Biochemist: How does a nanobody grip a mostly helical surface where small hydrophobic side chains lie among lysines, glutamates and serines? It has to cover the greasy parts without stranding the polar ones. The target is a bacterial DUF721 domain-containing protein, possibly just one domain of it.

Target sequence: MKHIKEAVETFIKKARIGERQEERFIADNWEKIVGSKAGSMTKPFKFKDGKLFVSVENSVAMGEAVYVKKAMIESINRAFKEKKVKEIIMRIEQ

Starting nanobody: DVQLVESGGGLVQPGGSLRLSCAASESIISKNAMAWYRQGPGEQRELVAVIFVNGIILYADSVKGRFTISRDNAKNMVYLLMSNLRPEDTAVYYCNRMMEEPWGQGTQVTVSS

Folding the sequences together gives this model.
């Protein structure tokens, strides 16, 4: 029992380290992925369980971001060369 | 200030083709997601196509398979090749960076027999 619990806890820590690295990669490369203008209107702030959380500056930018969400996911995953992002969750910045 | 100028519109018959051009005054095409939009009579503006920095493309369902977006970074140009045009494609077409305002004057495309 104790060995199994320790193995599971170690796996969870390694998975979280990978998620933080992926989150940092997305944040550091955001403008290169979405472009300079779109990057000024949006900000990724969390990546967990395949979900990327993005704040959007205003309702106009939100409308366009929602419409192109699928293509944004494809663009990000191309940079990873793997399907890391499964969904983008957007909210208007307060 | 960056200017984007659309051209290549005109009057065509149904089933015809046109190529729209978008010229940038500065070297911005390679650094941005570039998009074509359109606004028909009495309609709201809609996204027609977008090309992302890394070459990923999205088309509106209404034009998929008929329109092709492309760009030439060396020439600071974005293009929209429109094939098999329909009366409902009649609109003023605009080019811009994704999420950018304000928009230019656009170029008129009229599809009529």
């Amino acid at each position: 029992m104790k060995h199994i619990k320790e193995a599971v806890e170690t796996f969870i820590k390694k998975a979280r380290i990978g998620e933080r690295q992926e989150e940092r990669f997305i944040a550091d490369n955001w403008e290169k992925i979405v472009g300079s203008k779109a990057g000024s209107m949006t900000k990724p702030f969390k990546f967990k369980d395949g979900k990327l959380f993005v704040s959007v500056e205003n309702s106009v930018a939100m409308g366009e971001a929602v419409y192109v969400k699928k293509a944004m996911i494809e663009s990000i995953n191309r940079a990873f060369k793997e399907k890391k992002v499964k969904e983008i969750i957007m909210r208007i910045e307060q | 200030d960056v200017q984007l100028v659309e051209s290549g519109g005109g009057l065509v018959q149904p089933g015809g083709s046109l190529r729209l051009s978008c010229a940038a005054s500065e070297s911005i095409i390679s650094k941005n997601a570039m998009a074509w939009y359109r606004q028909g009579p009495g309609e709201q503006r809609e996204l027609v196509a977008v090309i992302f920095v890394n070459g990923i493309i999205l088309y509106a369902d209404s034009v998929k398979g008929r329109f092709t977006i492309s760009r030439d970074n060396a020439k600071n140009m974005v293009y929209l090749l429109m094939s098999n045009l329909r009366p409902e494609d009649t609109a003023v077409y605009y080019c811009n960076r994704m999420m950018e305002e304000p928009w230019g004057q656009g170029t008129q495309v009229t599809v009529s027999s």

Structural biologist: The nanobody brings all three binding loops, CDR1 to CDR3, and some framework to that surface. Every structure and binding effect we discuss is a model's prediction, not an experimental observation. Numbering runs sequentially along each chain, without an antibody scheme. Substitutions are always in the nanobody, and each candidate is compared with the working design, the best so far.

Biochemist: What does leucine in place of Met98, in CDR3, do?

Structural biologist: It is predicted to boost binding, and becomes the working design. Methionine lies against the target's Glu64 and Val68, while leucine here touches only Val68. The contacts don't explain the gain, though a less flexible hydrophobic side chain may cost less to fix in position.

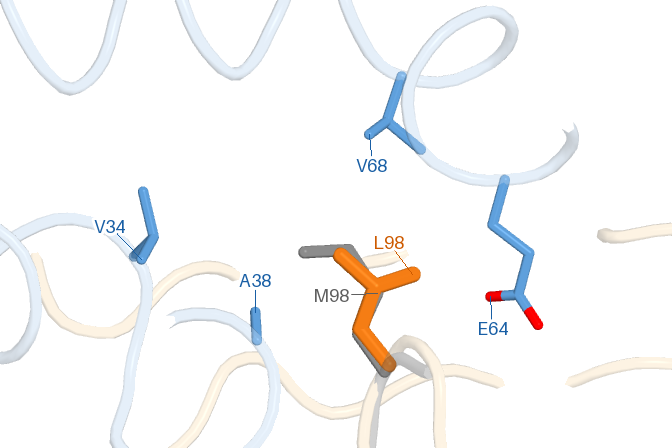
Leucine in place of Met98 near target Glu64 and Val68, with the old side chain gray, the new one orange and target residues blue. Throughout, dashed lines are the polar contacts of just the one model drawn; the text follows the consensus of the predictions, so the two can differ.

Biochemist: And isoleucine in place of Lys31, in CDR1?

Structural biologist: Predicted affinity falls sharply. Lys31 makes a backbone-to-backbone hydrogen bond with target Ser36, and the candidate has no reliable binding pose. Isoleucine has the same backbone groups, so that bond alone cannot explain the loss.

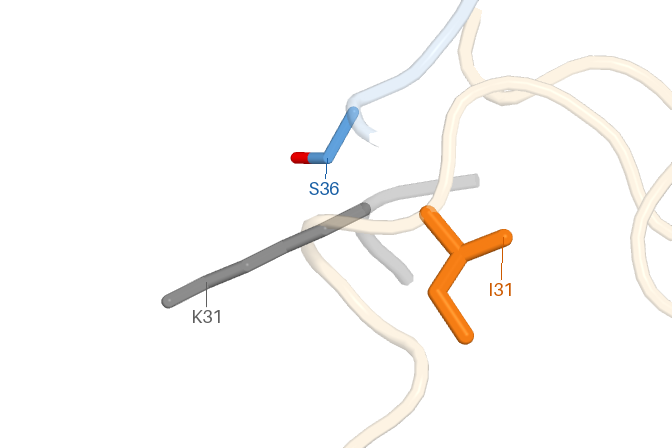
Isoleucine in place of Lys31, overlaid on the earlier pose beside target Ser36.

Biochemist: In CDR2, what about proline in place of Phe52 with valine in place of Gly55?

Structural biologist: The pair ranks far lower, and its placement is uncertain. Phe52 covers the target's Val68, Ala71 and Met72, while Gly55 only grazes target Arg78. Losing the aromatic ring could uncover that hydrophobic patch, but either substitution might also distort the loop.

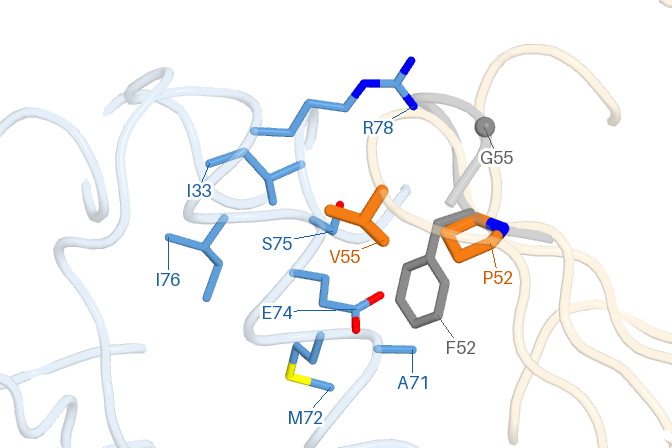
Proline in place of Phe52 and valine in place of Gly55, overlaid on the earlier pose near target Ala71, Met72 and Arg78.

Biochemist: Suppose we have leucine in place of Ile56, also in CDR2.

Structural biologist: That is predicted to bind worse. Isoleucine rests on the target's Ala71, Glu74, Ser75 and Arg78, and leucine loses Arg78. The nanobody's Asn54 also gives up hydrogen bonds to Arg78 and the Ser75 backbone. Moving the side-chain branch outward apparently unsettles the neighboring loop residues.

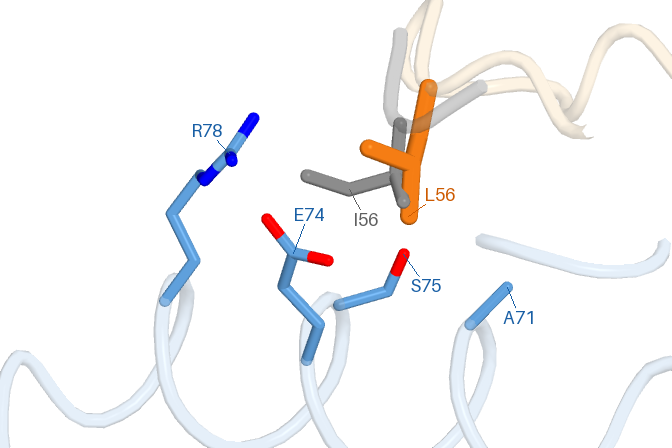
Leucine in place of Ile56, with target Ala71, Glu74, Ser75 and Arg78.

Biochemist: How does valine in place of Gly55 fare by itself?

Structural biologist: It comes out far behind in the prediction, even with Phe52 intact. Both residues merely brush target Arg78, so the contacts offer no reason. The turn may need backbone angles that glycine adopts easily and valine resists.

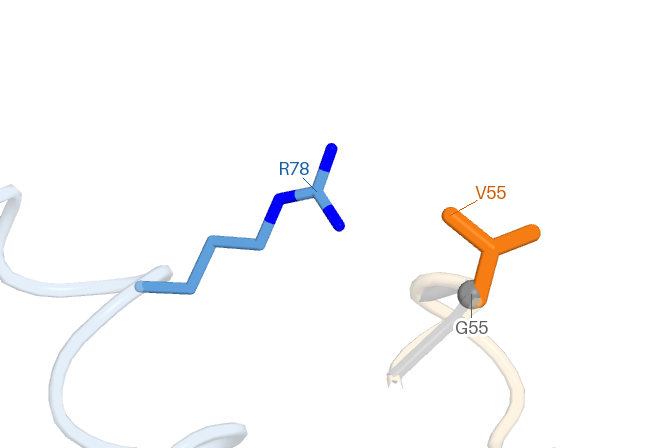
Valine in place of Gly55, beside target Arg78.

Biochemist: What happens with lysine in place of Leu98?

Structural biologist: It is predicted to diminish binding greatly. Leucine sits against target Val68, whereas the lysine candidate finds no dependable pose. Although target Glu64 is nearby, burying a charge beside valine probably costs more than any attraction repays.

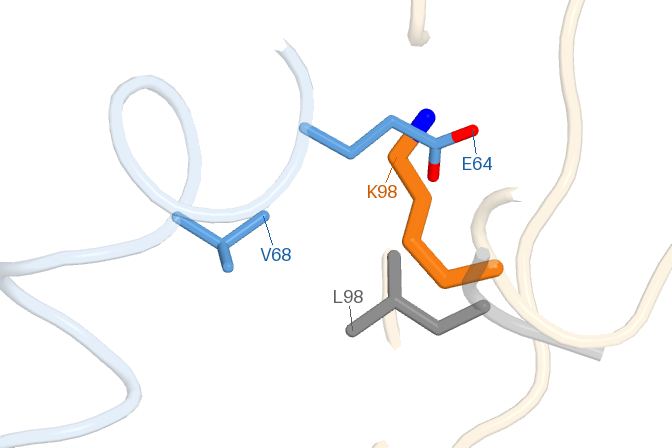
Lysine in place of Leu98, overlaid on the earlier pose with target Glu64 and Val68.

Biochemist: And glutamate in place of Ile56?

Structural biologist: Predicted affinity falls steeply, and the model cannot place the nanobody with confidence. Isoleucine's nonpolar contact along the target helix would be exchanged for a carboxylate near target Glu74. Repulsion and the cost of shedding water plausibly outweigh any pull from target Arg78.

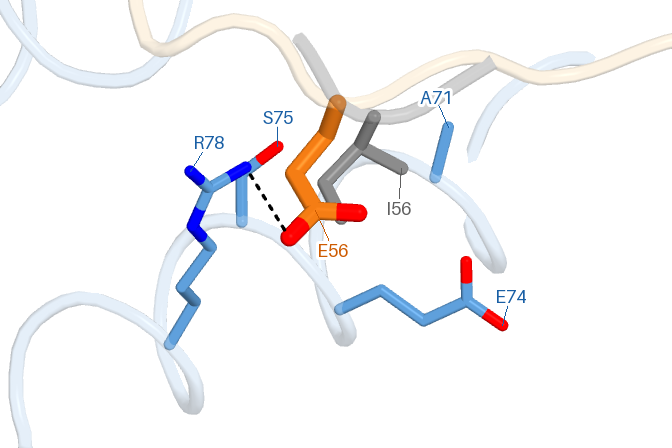
Glutamate in place of Ile56, with target Ala71, Glu74, Ser75 and Arg78.

Biochemist: Take tyrosine in place of Glu101, in CDR3.

Structural biologist: The ranking is essentially unchanged, so the working design stays. Glutamate touches target Val60, and tyrosine finds no lasting partner. That contact seems to contribute little.

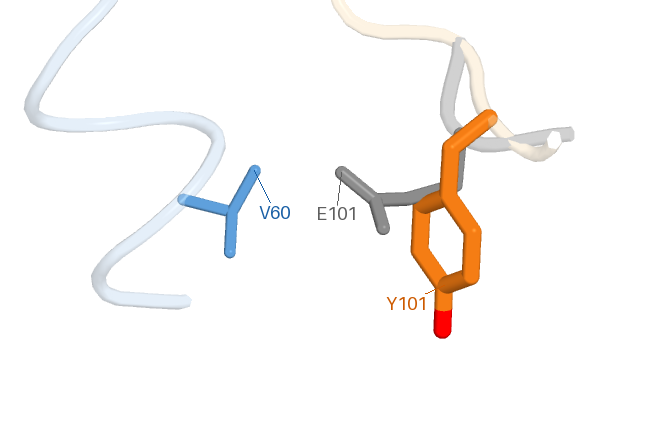
Tyrosine in place of Glu101, near target Val60.

Biochemist: What about threonine in place of Ala33, in CDR1?

Structural biologist: This candidate is predicted to bind better, and joins Leu98 in the working design. Alanine hardly reaches the target's Val34 and Gly35, but threonine hydrogen-bonds to the Val34 backbone. A small hydroxyl-bearing side chain likely suits this spot because the helix ends there, leaving backbone groups available.

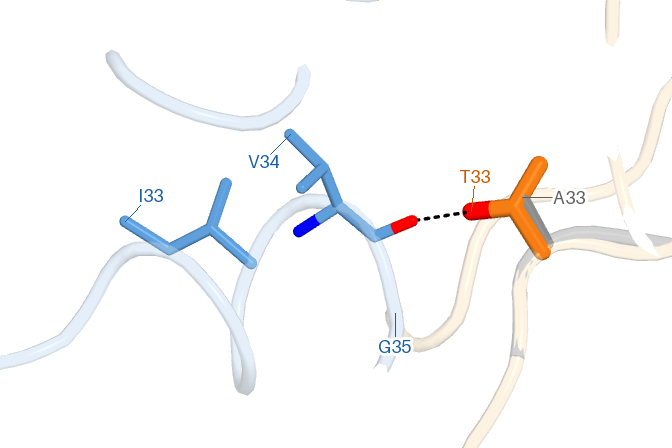
Threonine in place of Ala33, with target Ile33, Val34 and Gly35.

Biochemist: With Thr33 present, how does isoleucine in place of Lys31 do?

Structural biologist: It ranks far lower here too. This time there is a pose, and the backbone hydrogen bond to target Ser36 survives, leaving the penalty unexplained by contacts. Perhaps lysine's charge matters, or a branched hydrophobic residue disturbs CDR1.

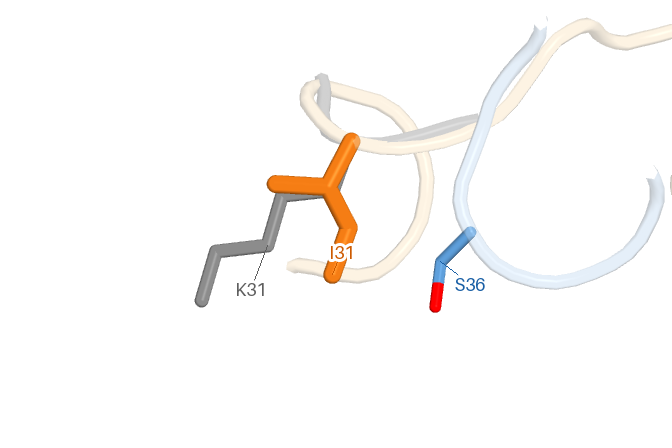
Isoleucine in place of Lys31, beside target Ser36.

Biochemist: Consider aspartate in place of Thr33 together with arginine in place of Leu98.

Structural biologist: Predicted affinity falls a long way, and no trustworthy pose emerges. Threonine bonds to the target's Val34 backbone, and leucine, in this working design, contacts both Glu64 and Val68. Each snug position receives a charge. Arginine may share lysine's difficulty, but the two effects cannot be separated.

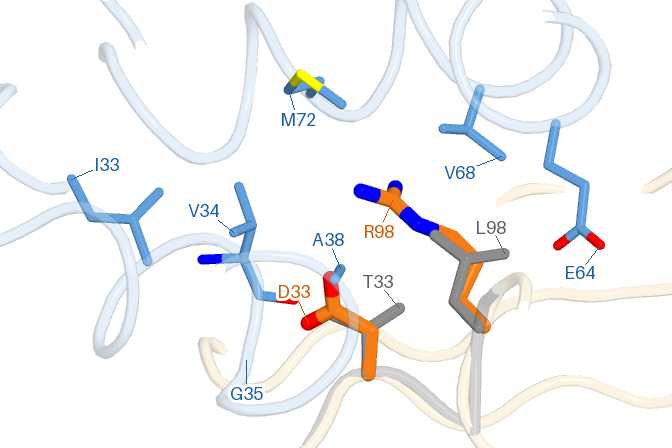
Aspartate in place of Thr33 and arginine in place of Leu98, overlaid on the earlier pose near target Val34, Glu64 and Val68.

Biochemist: What of serine in place of Asn54, in CDR2, with phenylalanine in place of Met99, in CDR3?

Structural biologist: Together they are predicted to diminish binding. Serine keeps hydrogen bonds to target Ser75 and Arg78 but loses asparagine's bond to the Ser75 backbone. Phenylalanine occupies methionine's pocket among the target's Ala38, Met41, Thr42, Ala61 and Ala65, and adds packing against Glu64. Either the missing bond or a rigid ring fitting less comfortably could be responsible.

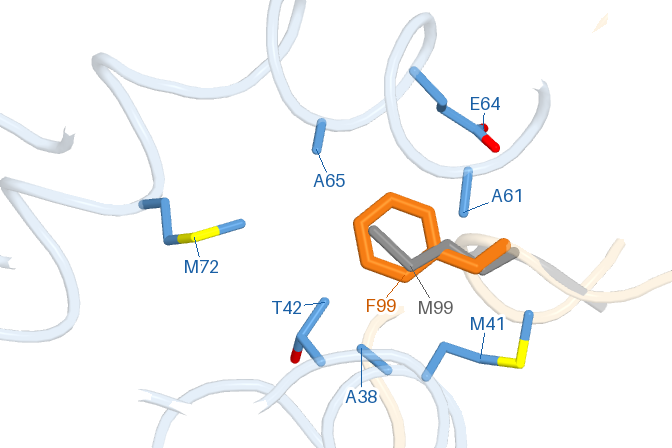
Phenylalanine in place of Met99, among target Ala38, Met41, Thr42, Ala61, Glu64 and Ala65.

Biochemist: And aspartate in place of Glu101?

Structural biologist: It comes out about level in the prediction and is not kept. Glutamate only skims target Val60 here, and the shorter acid makes no consistent contact. As with tyrosine, the position looks peripheral.

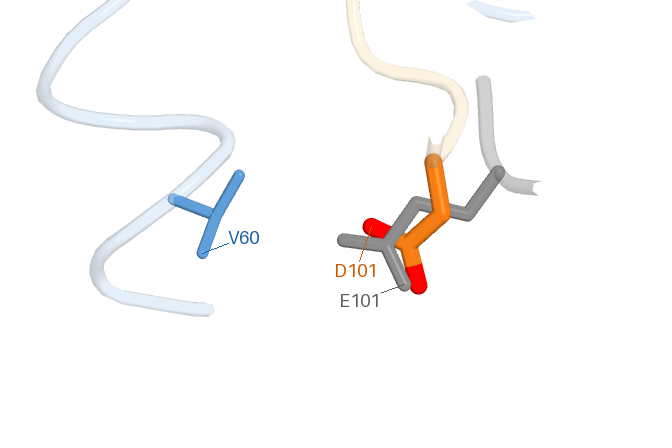
Aspartate in place of Glu101, near target Val60.

Biochemist: How about arginine in place of Leu58, in CDR2?

Structural biologist: Predicted affinity holds roughly steady, and leucine stays. Leucine contacts the target's Tyr67, Val68 and Ala71. Arginine retains only Tyr67 but hydrogen-bonds to its backbone, while the nanobody's Val50 and Ala60 also gain contact with that tyrosine. The new interactions seem to offset the lost packing.

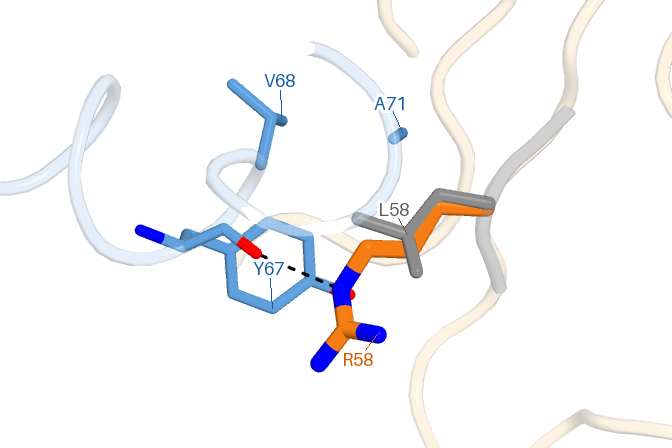
Arginine in place of Leu58, with target Tyr67, Val68 and Ala71.

Biochemist: What does arginine in place of Glu100 do alongside aspartate in place of Glu101?

Structural biologist: That CDR3 pair ranks about the same and is not adopted. Glu100 lies against target Lys37. Arginine instead forms a salt bridge with target Glu64 and touches Val60, while Asp101 pairs with Lys37. However, the nanobody's Arg97 now sits close to that like-charged lysine. Repulsion and competition from water may cancel the benefit of the bridges.

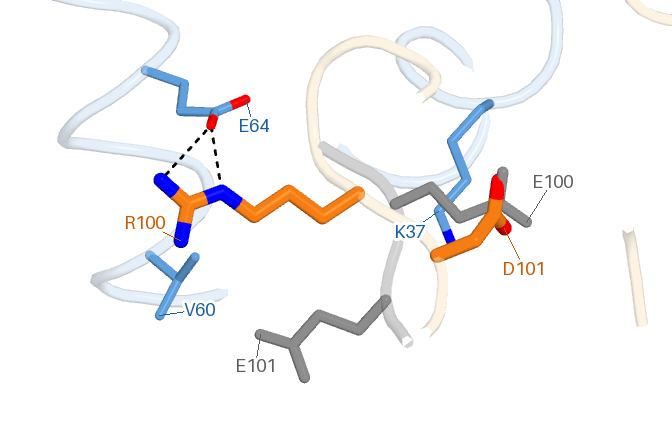
Arginine in place of Glu100 and aspartate in place of Glu101, with target Lys37, Val60 and Glu64.

Biochemist: Then serine in place of Asn32, in CDR1, with methionine in place of Leu98?

Structural biologist: The combination comes out behind in the prediction. Asparagine hydrogen-bonds to the backbone of target Ser36 and Lys37, which the shorter serine fails to do, although the nanobody's Arg97 picks up a bond to Ser36. Methionine keeps leucine's contacts but reverses an earlier gain, so both substitutions may contribute.

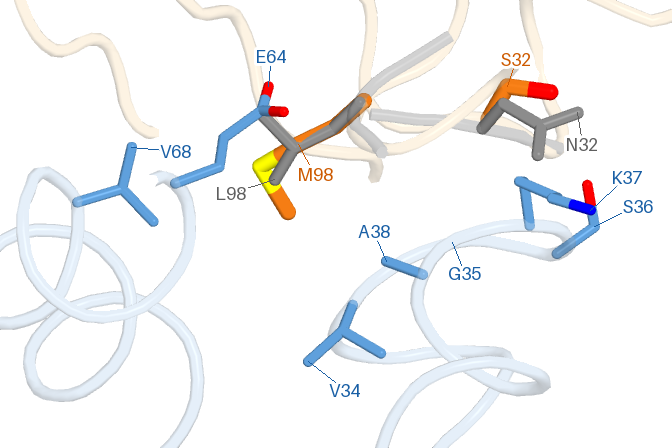
Serine in place of Asn32 and methionine in place of Leu98, near target Ser36, Lys37, Glu64 and Val68.

Biochemist: What about proline in place of both Leu58 and Leu98?

Structural biologist: That is predicted to bind much worse, with no convincing pose. Leu58 covers the target's Tyr67, Val68 and Ala71, and Leu98 meets Glu64 and Val68. Proline has less reach, restricts the backbone and lacks an amide hydrogen, so packing or loop shape could suffer at either position.

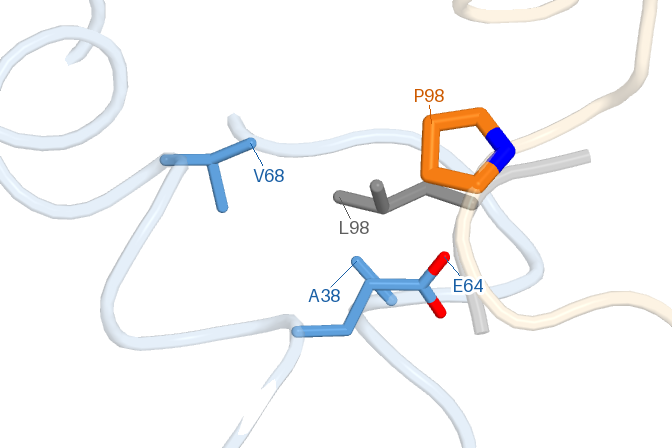
Proline in place of Leu98, with target Ala38, Glu64 and Val68.

Biochemist: And valine in place of Ile56 with tyrosine in place of Leu58?

Structural biologist: Predicted affinity rises, and both enter the working design. Valine keeps isoleucine's contacts with the target's Ala71, Glu74, Ser75 and Arg78, perhaps because it too branches next to the backbone. Tyrosine lies against target Tyr67 and Val68 but loses Ala71. Elsewhere, the nanobody's Leu47 leaves Tyr67 and its Leu98 leaves Val68. Aromatic packing might compensate, but neither substitution can be credited alone.

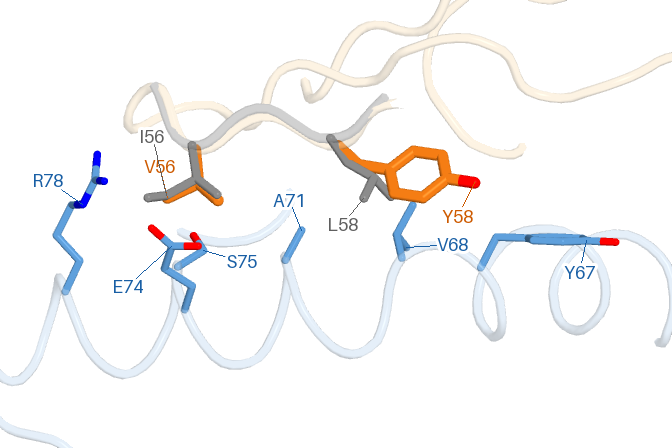
Valine in place of Ile56 and tyrosine in place of Leu58, along the target helix from Tyr67 to Arg78.

Biochemist: What does histidine in place of Arg97, in CDR3, give?

Structural biologist: It is predicted to diminish binding severely. Both residues rest against target Lys37, but with histidine the nanobody's Lys31 loses a hydrogen bond to target Ser36, and its Leu98 loses contact with target Glu64. Arginine may help hold CDR1 and CDR3 in position.

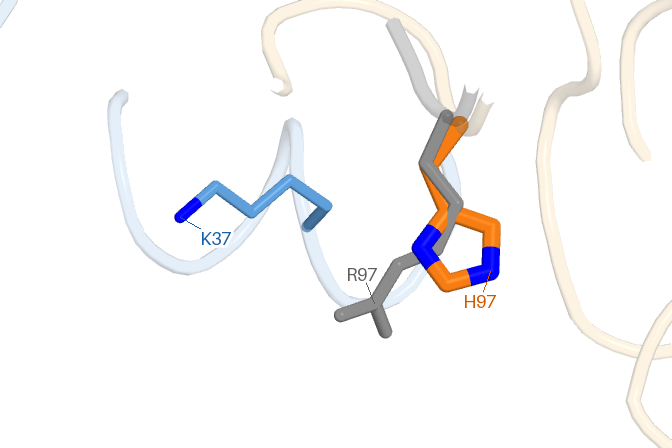
Histidine in place of Arg97, beside target Lys37.

Biochemist: Which design is best overall?

Structural biologist: The one carrying Thr33, Val56, Tyr58 and Leu98. It is predicted to bind far better than the starting nanobody, with a confidently modelled interface.

Its sequence: DVQLVESGGGLVQPGGSLRLSCAASESIISKNTMAWYRQGPGEQRELVAVIFVNGVIYYADSVKGRFTISRDNAKNMVYLLMSNLRPEDTAVYYCNRLMEEPWGQGTQVTVSS

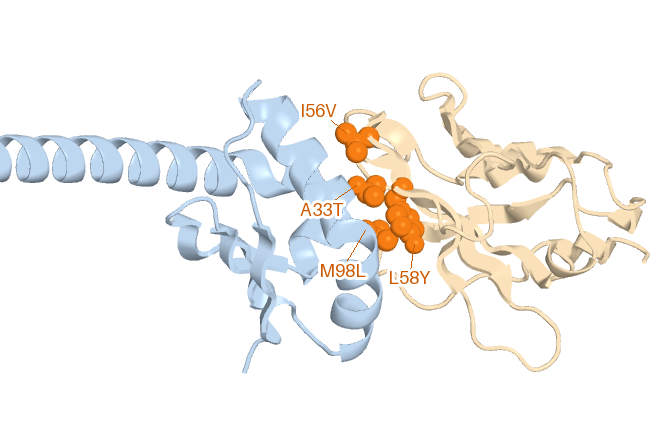
The final complex, with the target pale blue, the nanobody pale orange and the side chains that differ from the start as orange spheres.

Biochemist: So what does this target want from a binder?

Structural biologist: The predictions favor hydrophobic cover in the middle and short polar anchors at either end. The nanobody's Phe52 spans the target's Val68, Ala71 and Met72, and its Met99 fills the pocket around Ala38, Met41 and Ala65, though neither is varied alone. Leucine is preferred at position 98, valine or isoleucine at 56, and tyrosine suits 58 when paired with Val56.

For the anchors, the nanobody's Asn32 and Thr33 bond to the target backbone between Val34 and Lys37, and its Asn54 holds target Ser75. Framework Tyr37 hydrogen-bonds to target Glu64.

The predictions also favor keeping the nanobody's Lys31, Gly55 and Arg97, despite their modest contacts. They disfavor charge at positions 56 and 98, leucine at 56 and, less certainly, proline at the packing positions. Nanobody positions 100 and 101 tolerate the changes tried, but adding salt bridges there brings no predicted gain.